# Shaping a nanobody against a DUF309 domain protein

The surface covered by this nanobody belonged to a DUF309 domain-containing protein from Pseudomonadota. It consisted of a helical stretch, where proline, alanine and leucine lay among polar and charged residues, and an adjoining loop bearing acidic and hydrophobic side chains.

Target: MHYLWQWDELAQHWNNNEFQEVHDWLNERWSKVVKASPAGDKDPDARFIQGLAFAALALYFTQDGNQEGACLLLDDALMVLPQYAPSHMGIMVEPILETLHTLRPAISLLGPDDECPFQPFVYNKLMFDRGQYQHG

Starting nanobody: QVQLQESGGGLVQAGGSLRLSCAASGRNLNISVMAWFRQTPGKEREFVAAIAGPRDVELYADSVKGRLTISRGNAKNTVSLQMNVLKPDDTAVYYCAAVDEPGGRLDDYWGQGTQVTVSS

Predicted structure:
Amino acid sequence: MHYLWQWDELAQHWNNNEFQEVHDWLNERWSKVVKASPAGDKDPDARFIQGLAFAALALYFTQDGNQEGACLLLDDALMVLPQYAPSHMGIMVEPILETLHTLRPAISLLGPDDECPFQPFVYNKLMFDRGQYQHG
Amino acid sequence: QVQLQESGGGLVQAGGSLRLSCAASGRNLNISVMAWFRQTPGKEREFVAAIAGPRDVELYADSVKGRLTISRGNAKNTVSLQMNVLKPDDTAVYYCAAVDEPGGRLDDYWGQGTQVTVSS
């Protein structure tokens, strides 16, 4: 099965800040990779998808105003995703890392009662390896 | 290890403008975020604005959007807050804050504060 159409759906949700949908989409993909891989949940692609899901859920918590949850998931994503730079599975990792590295220290200054002021336009769009993805 | 010095506070009439400034100093600075917070008497310190990351992403509290503008200097060790259309409710001590990451650890620092008083 060719997966290019599925990447377009992921990008549409990500680029419209629909991070709950992103997380759900990634979990379904994660399950398929784990089931198909002899390495199971230790498969490098499964691990990468897990890192993306952590990032997506962190961004969702930032929008929802859950600072503590956002910090935990940002830390989880930053533990996993850097090893996949500059790109993996056709997805550019550095733009995602830039967003996470921007948010993590900014949230650290906020107290539990502070507003979480992160607007949709703060987040980098999902970017693809140009050799794999043409859009015209 | 990082010291922050605010300036630019003062007394201004409602509808007026002020520009606050803050400079970070120290060894081996890697300032990833600079921010402004404010505190009114009897209330908790609240977030006002921050500027973060290599692209200088601007973050604002809803109460100040459209009236306040944060900017950062070229070396990313200074931050300014341009305050326009000031209201009596903007009266507060304004604190500069910064996050430094020289060793990969997030260390936050706070200035002493500068008073802004907006008269009606």
């Amino acid at each position: 099965m060719h997966y290019l159409w599925q990447w377009d759906e992921l990008a549409q949700h990500w680029n419209n800040n629909e991070f709950q949908e992103v997380h759900d989409w990634l979990n379904e993909r994660w399950s398929k990779v784990v089931k198909a891989s002899p390495a199971g949940d230790k498969d490098p692609d499964a691990r990468f998808i897990q890192g993306l899901a952590f990032a997506a859920l962190a961004l969702y918590f930032t929008q929802d105003g859950n600072q503590e949850g956002a910090c935990l998931l940002l830390d989880d994503a930053l533990m996993v995703l850097p090893q996949y730079a500059p790109s993996h599975m056709g997805i550019m990792v550095e733009p995602i890392l830039e967003t996470l590295h921007t948010l993590r220290p900014a949230i650290s200054l906020l107290g539990p009662d502070d507003e979480c002021p992160f607007q949709p336009f703060v987040y980098n769009k999902l970017m693809f390896d140009r050799g794999q993805y043409q859009h015209g | 290890q990082v010291q922050l010095q605010e300036s630019g506070g003062g007394l201004v009439q409602a509808g007026g403008s002020l520009r606050l400034s803050c400079a970070a100093s120290g060894r081996n600075l890697n300032i990833s975020v600079m921010a402004w917070f404010r505190q009114t008497p009897g209330k908790e310190r609240e977030f006002v604005a921050a500027i973060a990351g290599p692209r200088d992403v601007e973050l604002y509290a809803d109460s100040v959007k459209g009236r306040l503008t944060i900017s950062r200097g070229n070396a990313k060790n200074t931050v300014s807050l341009q305050m326009n259309v000031l209201k009596p409710d903007d009266t507060a001590v304004y604190y500069c804050a910064a996050v430094d990451e020289p060793g990969g650890r997030l260390d936050d620092y706070w200035g002493q504060g500068t008073q802004v008083t907006v008269s009606s």

Numbering runs sequentially along each chain, without an antibody scheme. Every structure and effect below was computed by a predictive model, and none was measured.

At the start, the nanobody's CDR2 met target E98, T102, F118 and V122, while CDR1 and CDR3 gathered around target P105 and L109. Framework F37 and F47 reached target L110. Each candidate was built on the reference, the best design so far, and compared with it. Mutated positions always belong to the binder.

## R to Y at position 55, V to D at position 57

This CDR2 pair was predicted to be a large setback. In the reference, R55 formed a salt bridge with target E98, and V57 rested against target T102 and V122. The candidate could not be placed reliably, so its contacts were unknown. Removing a positive charge and adding a negative one near a glutamate plausibly turned attraction into repulsion.

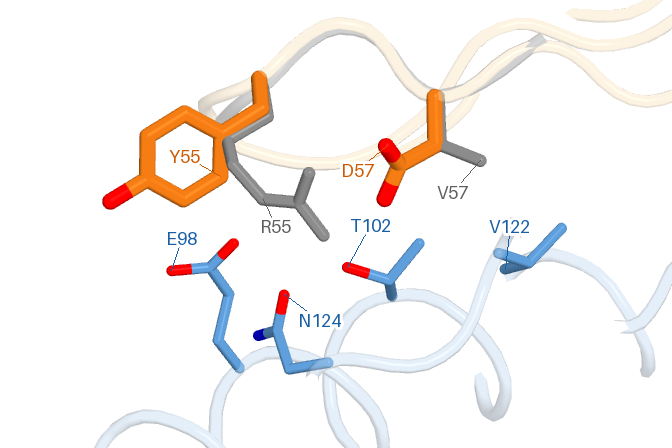
R to Y at position 55 and V to D at position 57 near target E98, T102 and V122, with old side chains gray, new ones orange and target residues blue. The close-ups each come from a single predicted structure, whose polar contacts are dashed; the description keeps to bonds found in a majority of the models.

## G to P at position 53, A to L at position 98

Following these mutations, the modelled complex was far less stable. G53 in CDR2 had grazed target T102, and A98 in CDR3 had grazed target L109. No trustworthy arrangement emerged for the candidate. Proline restricts the backbone where glycine frees it, and leucine needs more room than alanine, so either might have distorted its loop.

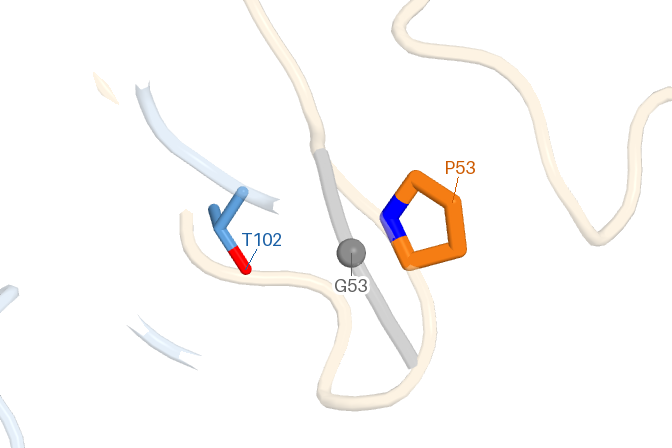
G to P at position 53 beside target T102.

## A to R at position 35, R to W at position 55

The predicted effect on the interface: severe impairment. A35 in CDR1 had sat at the edge of target L109, a poor partner for a long, charged arginine. Tryptophan at position 55 could not reproduce the salt bridge to target E98. Either mismatch might explain why the nanobody's placement became uncertain.

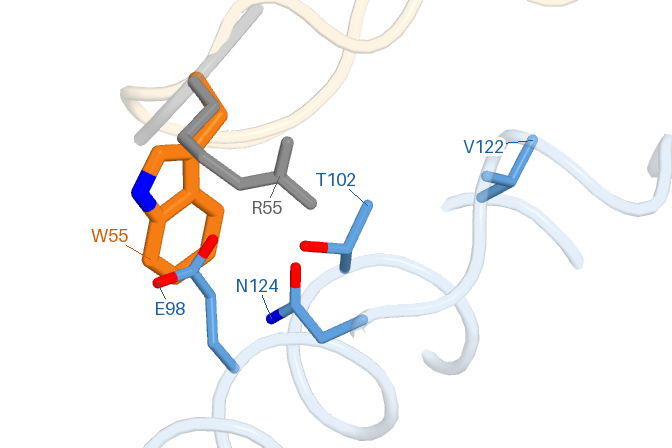
R to W at position 55 near target E98, T102 and V122.

## R to G at position 55, E to D at position 101

For this candidate, predicted binding deteriorated sharply, and no dependable geometry was found. Glycine removed the side chain that paired with target E98, while aspartate shortened a CDR3 residue that only brushed target P105. The lost arginine was the likelier cause, although it was not changed alone.

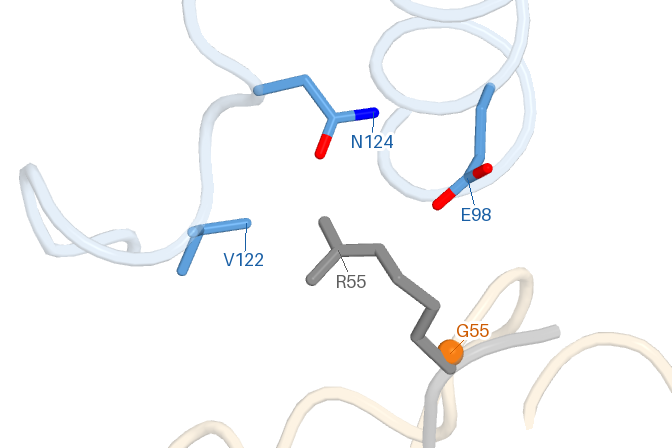
R to G at position 55 near target E98, V122 and N124.

## A to T at position 52, D to P at position 108

This pair was predicted to be a large improvement, and it became the reference. In CDR2, A52 had scarcely reached target T102. Threonine hydrogen-bonded to that residue's backbone and nestled against both T102 and A106 of the target. In CDR3, proline kept the aspartate's contact with target L109 while removing a charge beside a nonpolar side chain. Either change could have supplied the gain.

Nearby, binder V33 traded target A106 for L109, and binder P54 gained target H101. Binder F37 lost target L110, and binder V57 lost target V122.

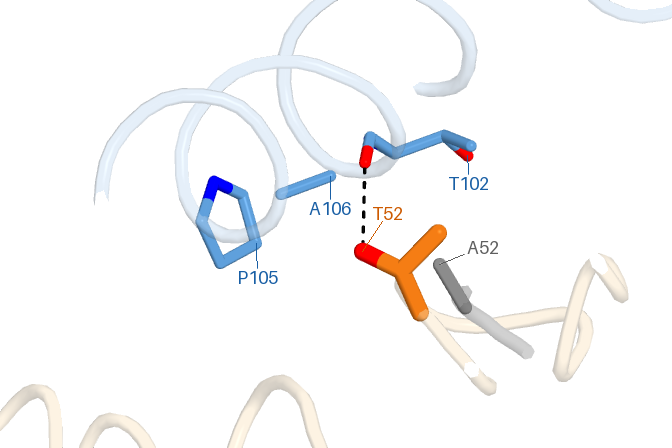
A to T at position 52 among target T102, P105 and A106.

## E to L at position 58, L to V at position 59

Following these CDR2 mutations, the complex was computed to be much less stable. E58 had skimmed target F121, whereas leucine found no lasting partner. V59 still met target P117 and F118, as L59 had. Binder V57 lost target F121, and binder V33 regained target A106. The shorter valine may have fitted the target loop less snugly, but these modest shifts did not fully explain so large a drop.

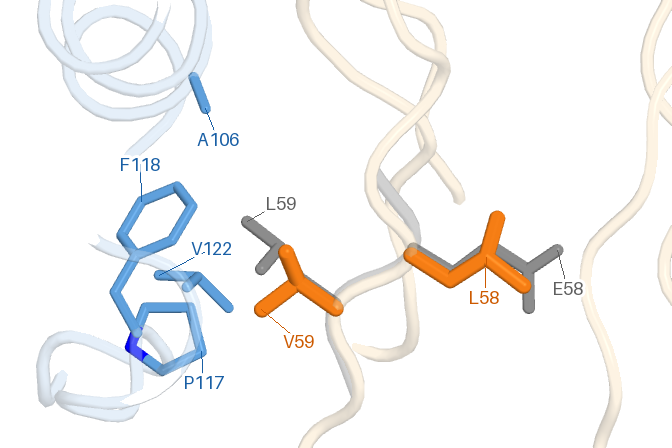
E to L at position 58 and L to V at position 59 near target P117, F118 and V122.

## T to V at position 52, V to Y at position 57

The computed verdict on this pair: heavy impairment, with no reliable placement on the target. Valine resembles threonine in shape but lacks the hydroxyl for bonding to the backbone of target T102. Tyrosine put a large ring where V57 had fitted against target T102 and F121. A lost hydrogen bond, crowding or both could have been responsible.

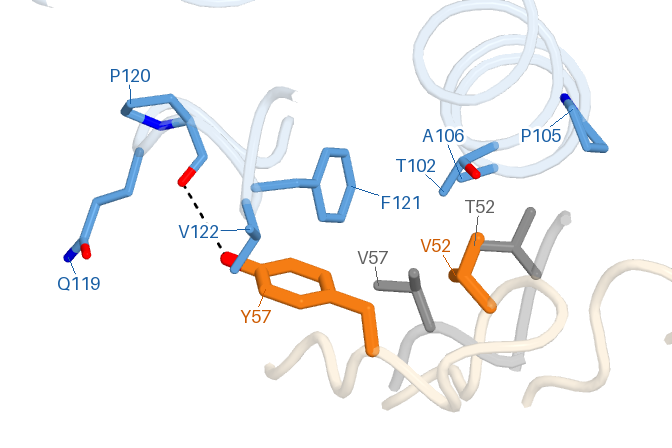
T to V at position 52 and V to Y at position 57 near target T102, A106 and F121.

## P to R at position 54, L to F at position 106

For this candidate, binding was expected to deteriorate. In CDR2, R54 exchanged the proline's contact with target H101 for a salt bridge to target E94. In CDR3, F106 kept the leucine's contact with target R104 and its backbone hydrogen bond to target S108, and also reached target P105. Binder V33 picked up target A106. These additions did not account for the decline, which might have reflected the loss of proline's rigidity or its fit against the histidine.

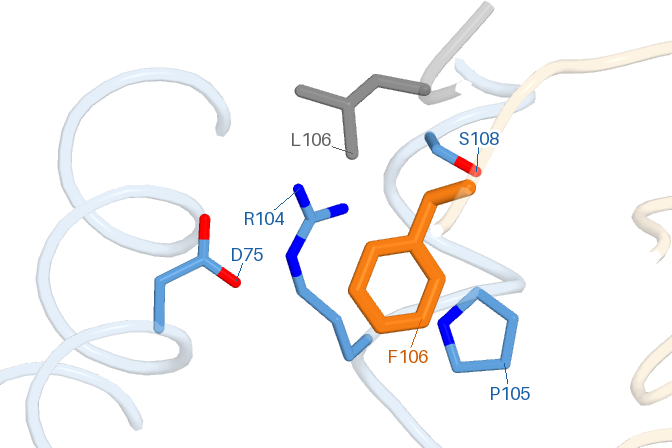
L to F at position 106 near target R104, P105 and S108.

## L to E at position 59, P to R at position 108

These mutations were likely a major setback, according to the prediction. L59 had lain against target P117 and F118, and P108 against target L109. The new contacts could not be assigned. Both mutations brought charge to nonpolar patches, which presumably offered little return for stripping water from a charged group.

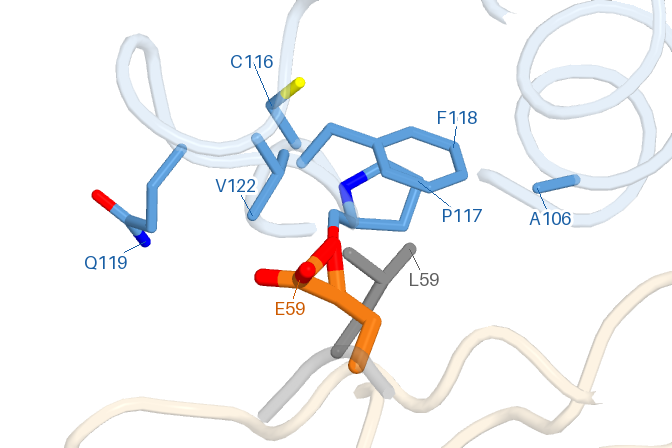
L to E at position 59 near target P117, F118 and V122.

## G to H at position 53, P to F at position 108

Following these mutations, the predicted complex was far less stable and its geometry doubtful. G53 had lightly touched target H101 and T102, and P108 had covered target L109. Both replacements introduced aromatic rings, which may have been too bulky for these sites.

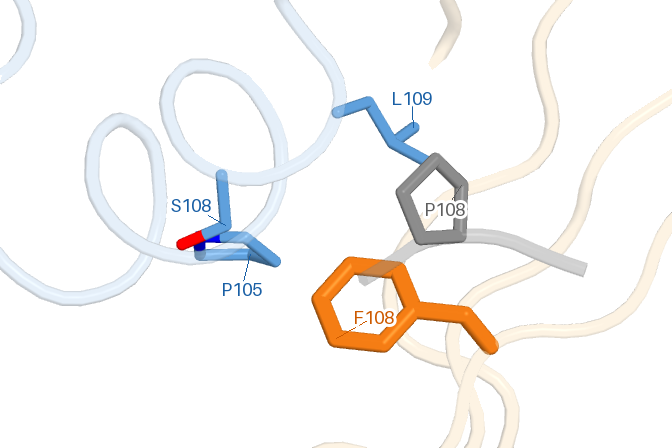
P to F at position 108 near target P105, S108 and L109.

## S to A at position 32, V to A at position 99

The modelled effect on the interface: improvement, making this candidate the reference. In CDR1, A32 leaned on target P105 just as serine had. In CDR3, A99 retained the valine's faint contact with target P105, S108 and L109. The unchanged contacts gave no explanation, though small nonpolar side chains may have settled more easily against the helix.

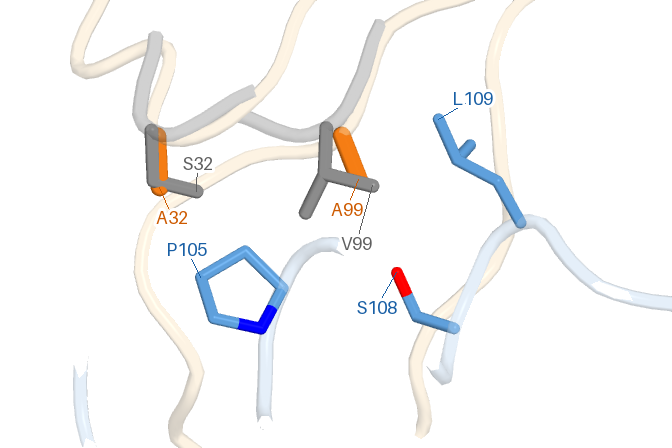
S to A at position 32 and V to A at position 99 near target P105, S108 and L109.

## V to A at position 33, P to Q at position 102

For this candidate, predicted binding improved, and both mutations were carried forward. A33 in CDR1 kept target P105 but gave up the valine's contact with target L109. In CDR3, P102 had rested on target R104 and P105, whereas glutamine had no consistent partner. Meanwhile, framework R45 gained a salt bridge to target D114, and binder L106 reached target P105. The local losses may have let the nanobody seat itself better overall.

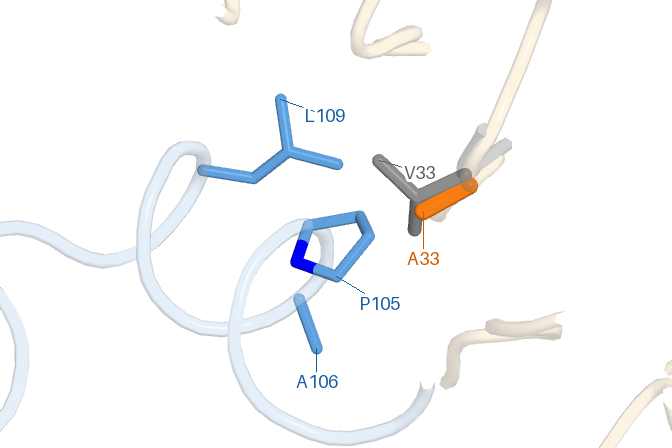
V to A at position 33 near target P105, A106 and L109.

## P to F at position 54, E to D at position 58

This CDR2 pair was predicted to be a setback. Phenylalanine lost the proline's contact with target H101 and found no steady substitute. D58, like the glutamate before it, only skimmed target F121. Framework F47 gained a backbone hydrogen bond to target D114, apparently without making up the difference. The missing proline was the more plausible cause.

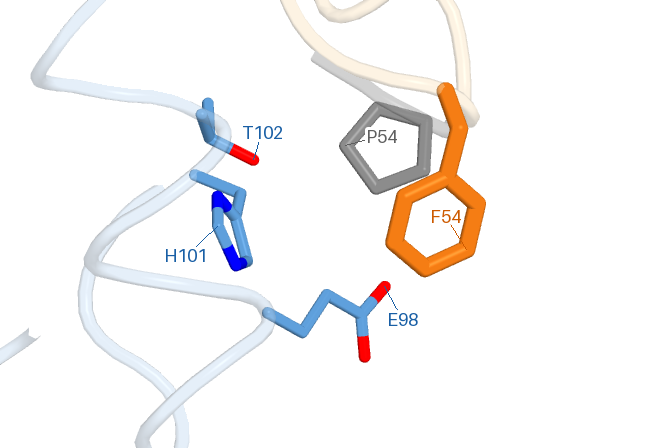
P to F at position 54 near target E98, H101 and T102.

## T to F at position 52, L to E at position 106

Following these mutations, the computed complex was much less stable, with no credible arrangement of the partners. Phenylalanine lacked the hydroxyl of T52 and was probably too large for its niche by target T102 and A106. L106 had spread across target R104, P105 and S108. Glutamate might in principle pair with that arginine, but it would cover the proline less well.

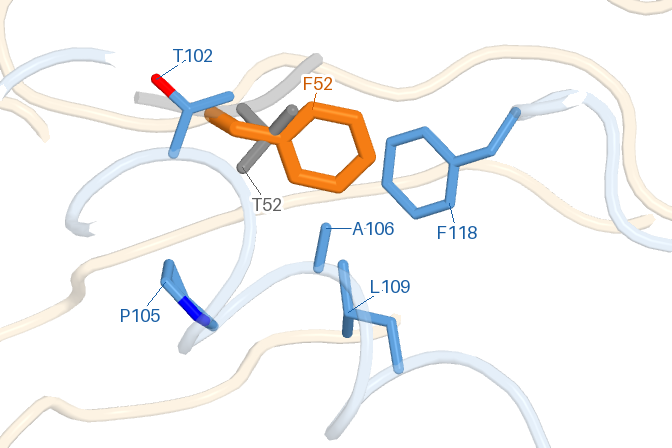
T to F at position 52 near target T102, P105 and A106.

## T to V at position 52, A to M at position 99

The prediction for this pair: strong impairment. V52 still touched target A106 but lost both the hydrogen bond and the close contact with target T102. M99 added target S108 to the alanine's partners, target P105 and L109. Binder A35 and P108 gained contact with target L109, but binder R45 lost its bridge to target D114, and binder L106 left target P105. The missing hydroxyl probably mattered, and methionine may also have nudged the nanobody out of position.

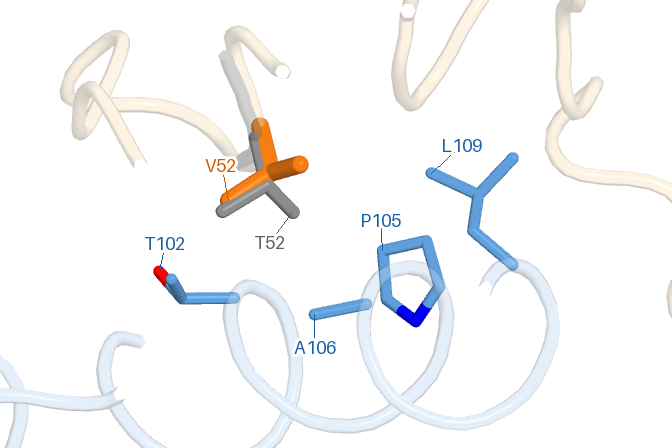
T to V at position 52 near target T102, A106 and L109.

## The resulting design and its lessons

The best design combined S to A at position 32, V to A at position 33, A to T at position 52, V to A at position 99, P to Q at position 102 and D to P at position 108. It was predicted to be far better than the start, and its interface was modelled with confidence.

Final nanobody: QVQLQESGGGLVQAGGSLRLSCAASGRNLNIAAMAWFRQTPGKEREFVAAITGPRDVELYADSVKGRLTISRGNAKNTVSLQMNVLKPDDTAVYYCAAADEQGGRLDPYWGQGTQVTVSS

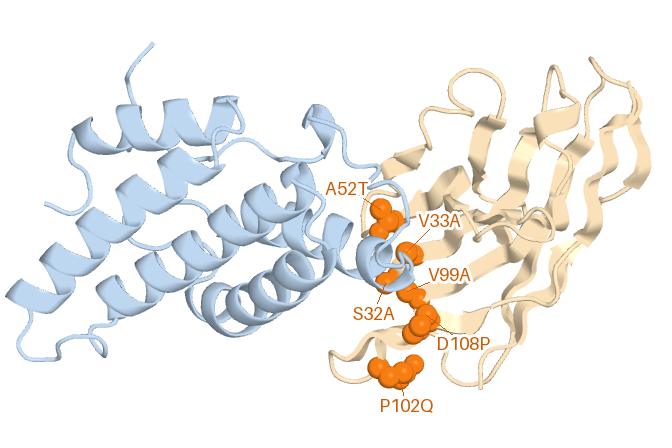
The whole final complex, with the target pale blue, the binder pale orange and side chains that differ from the start as orange spheres.

Because mutations came in pairs, the preference at any single position remained an inference. In CDR2, the predictions favored threonine at position 52, small enough to fit beside target A106 and able to bond to the backbone of target T102. They also favored keeping G53, P54 against target H101, and a positive R55 opposite target E98. Aliphatic V57 and L59 suited target F121, P117 and F118.

Over target P105 and L109, the predictions favored compact nonpolar residues: alanine at positions 32, 33 and 99, proline at 108, and leucine at 106 alongside. Framework F37 and F47 covered target L109, L110 and P117, and framework R45 paired with target D114, although none of these was varied.

The predictions argued against removing the hydroxyl at position 52 or the arginine at 55, placing charges against the nonpolar patches, and putting bulky side chains where small ones met the helix.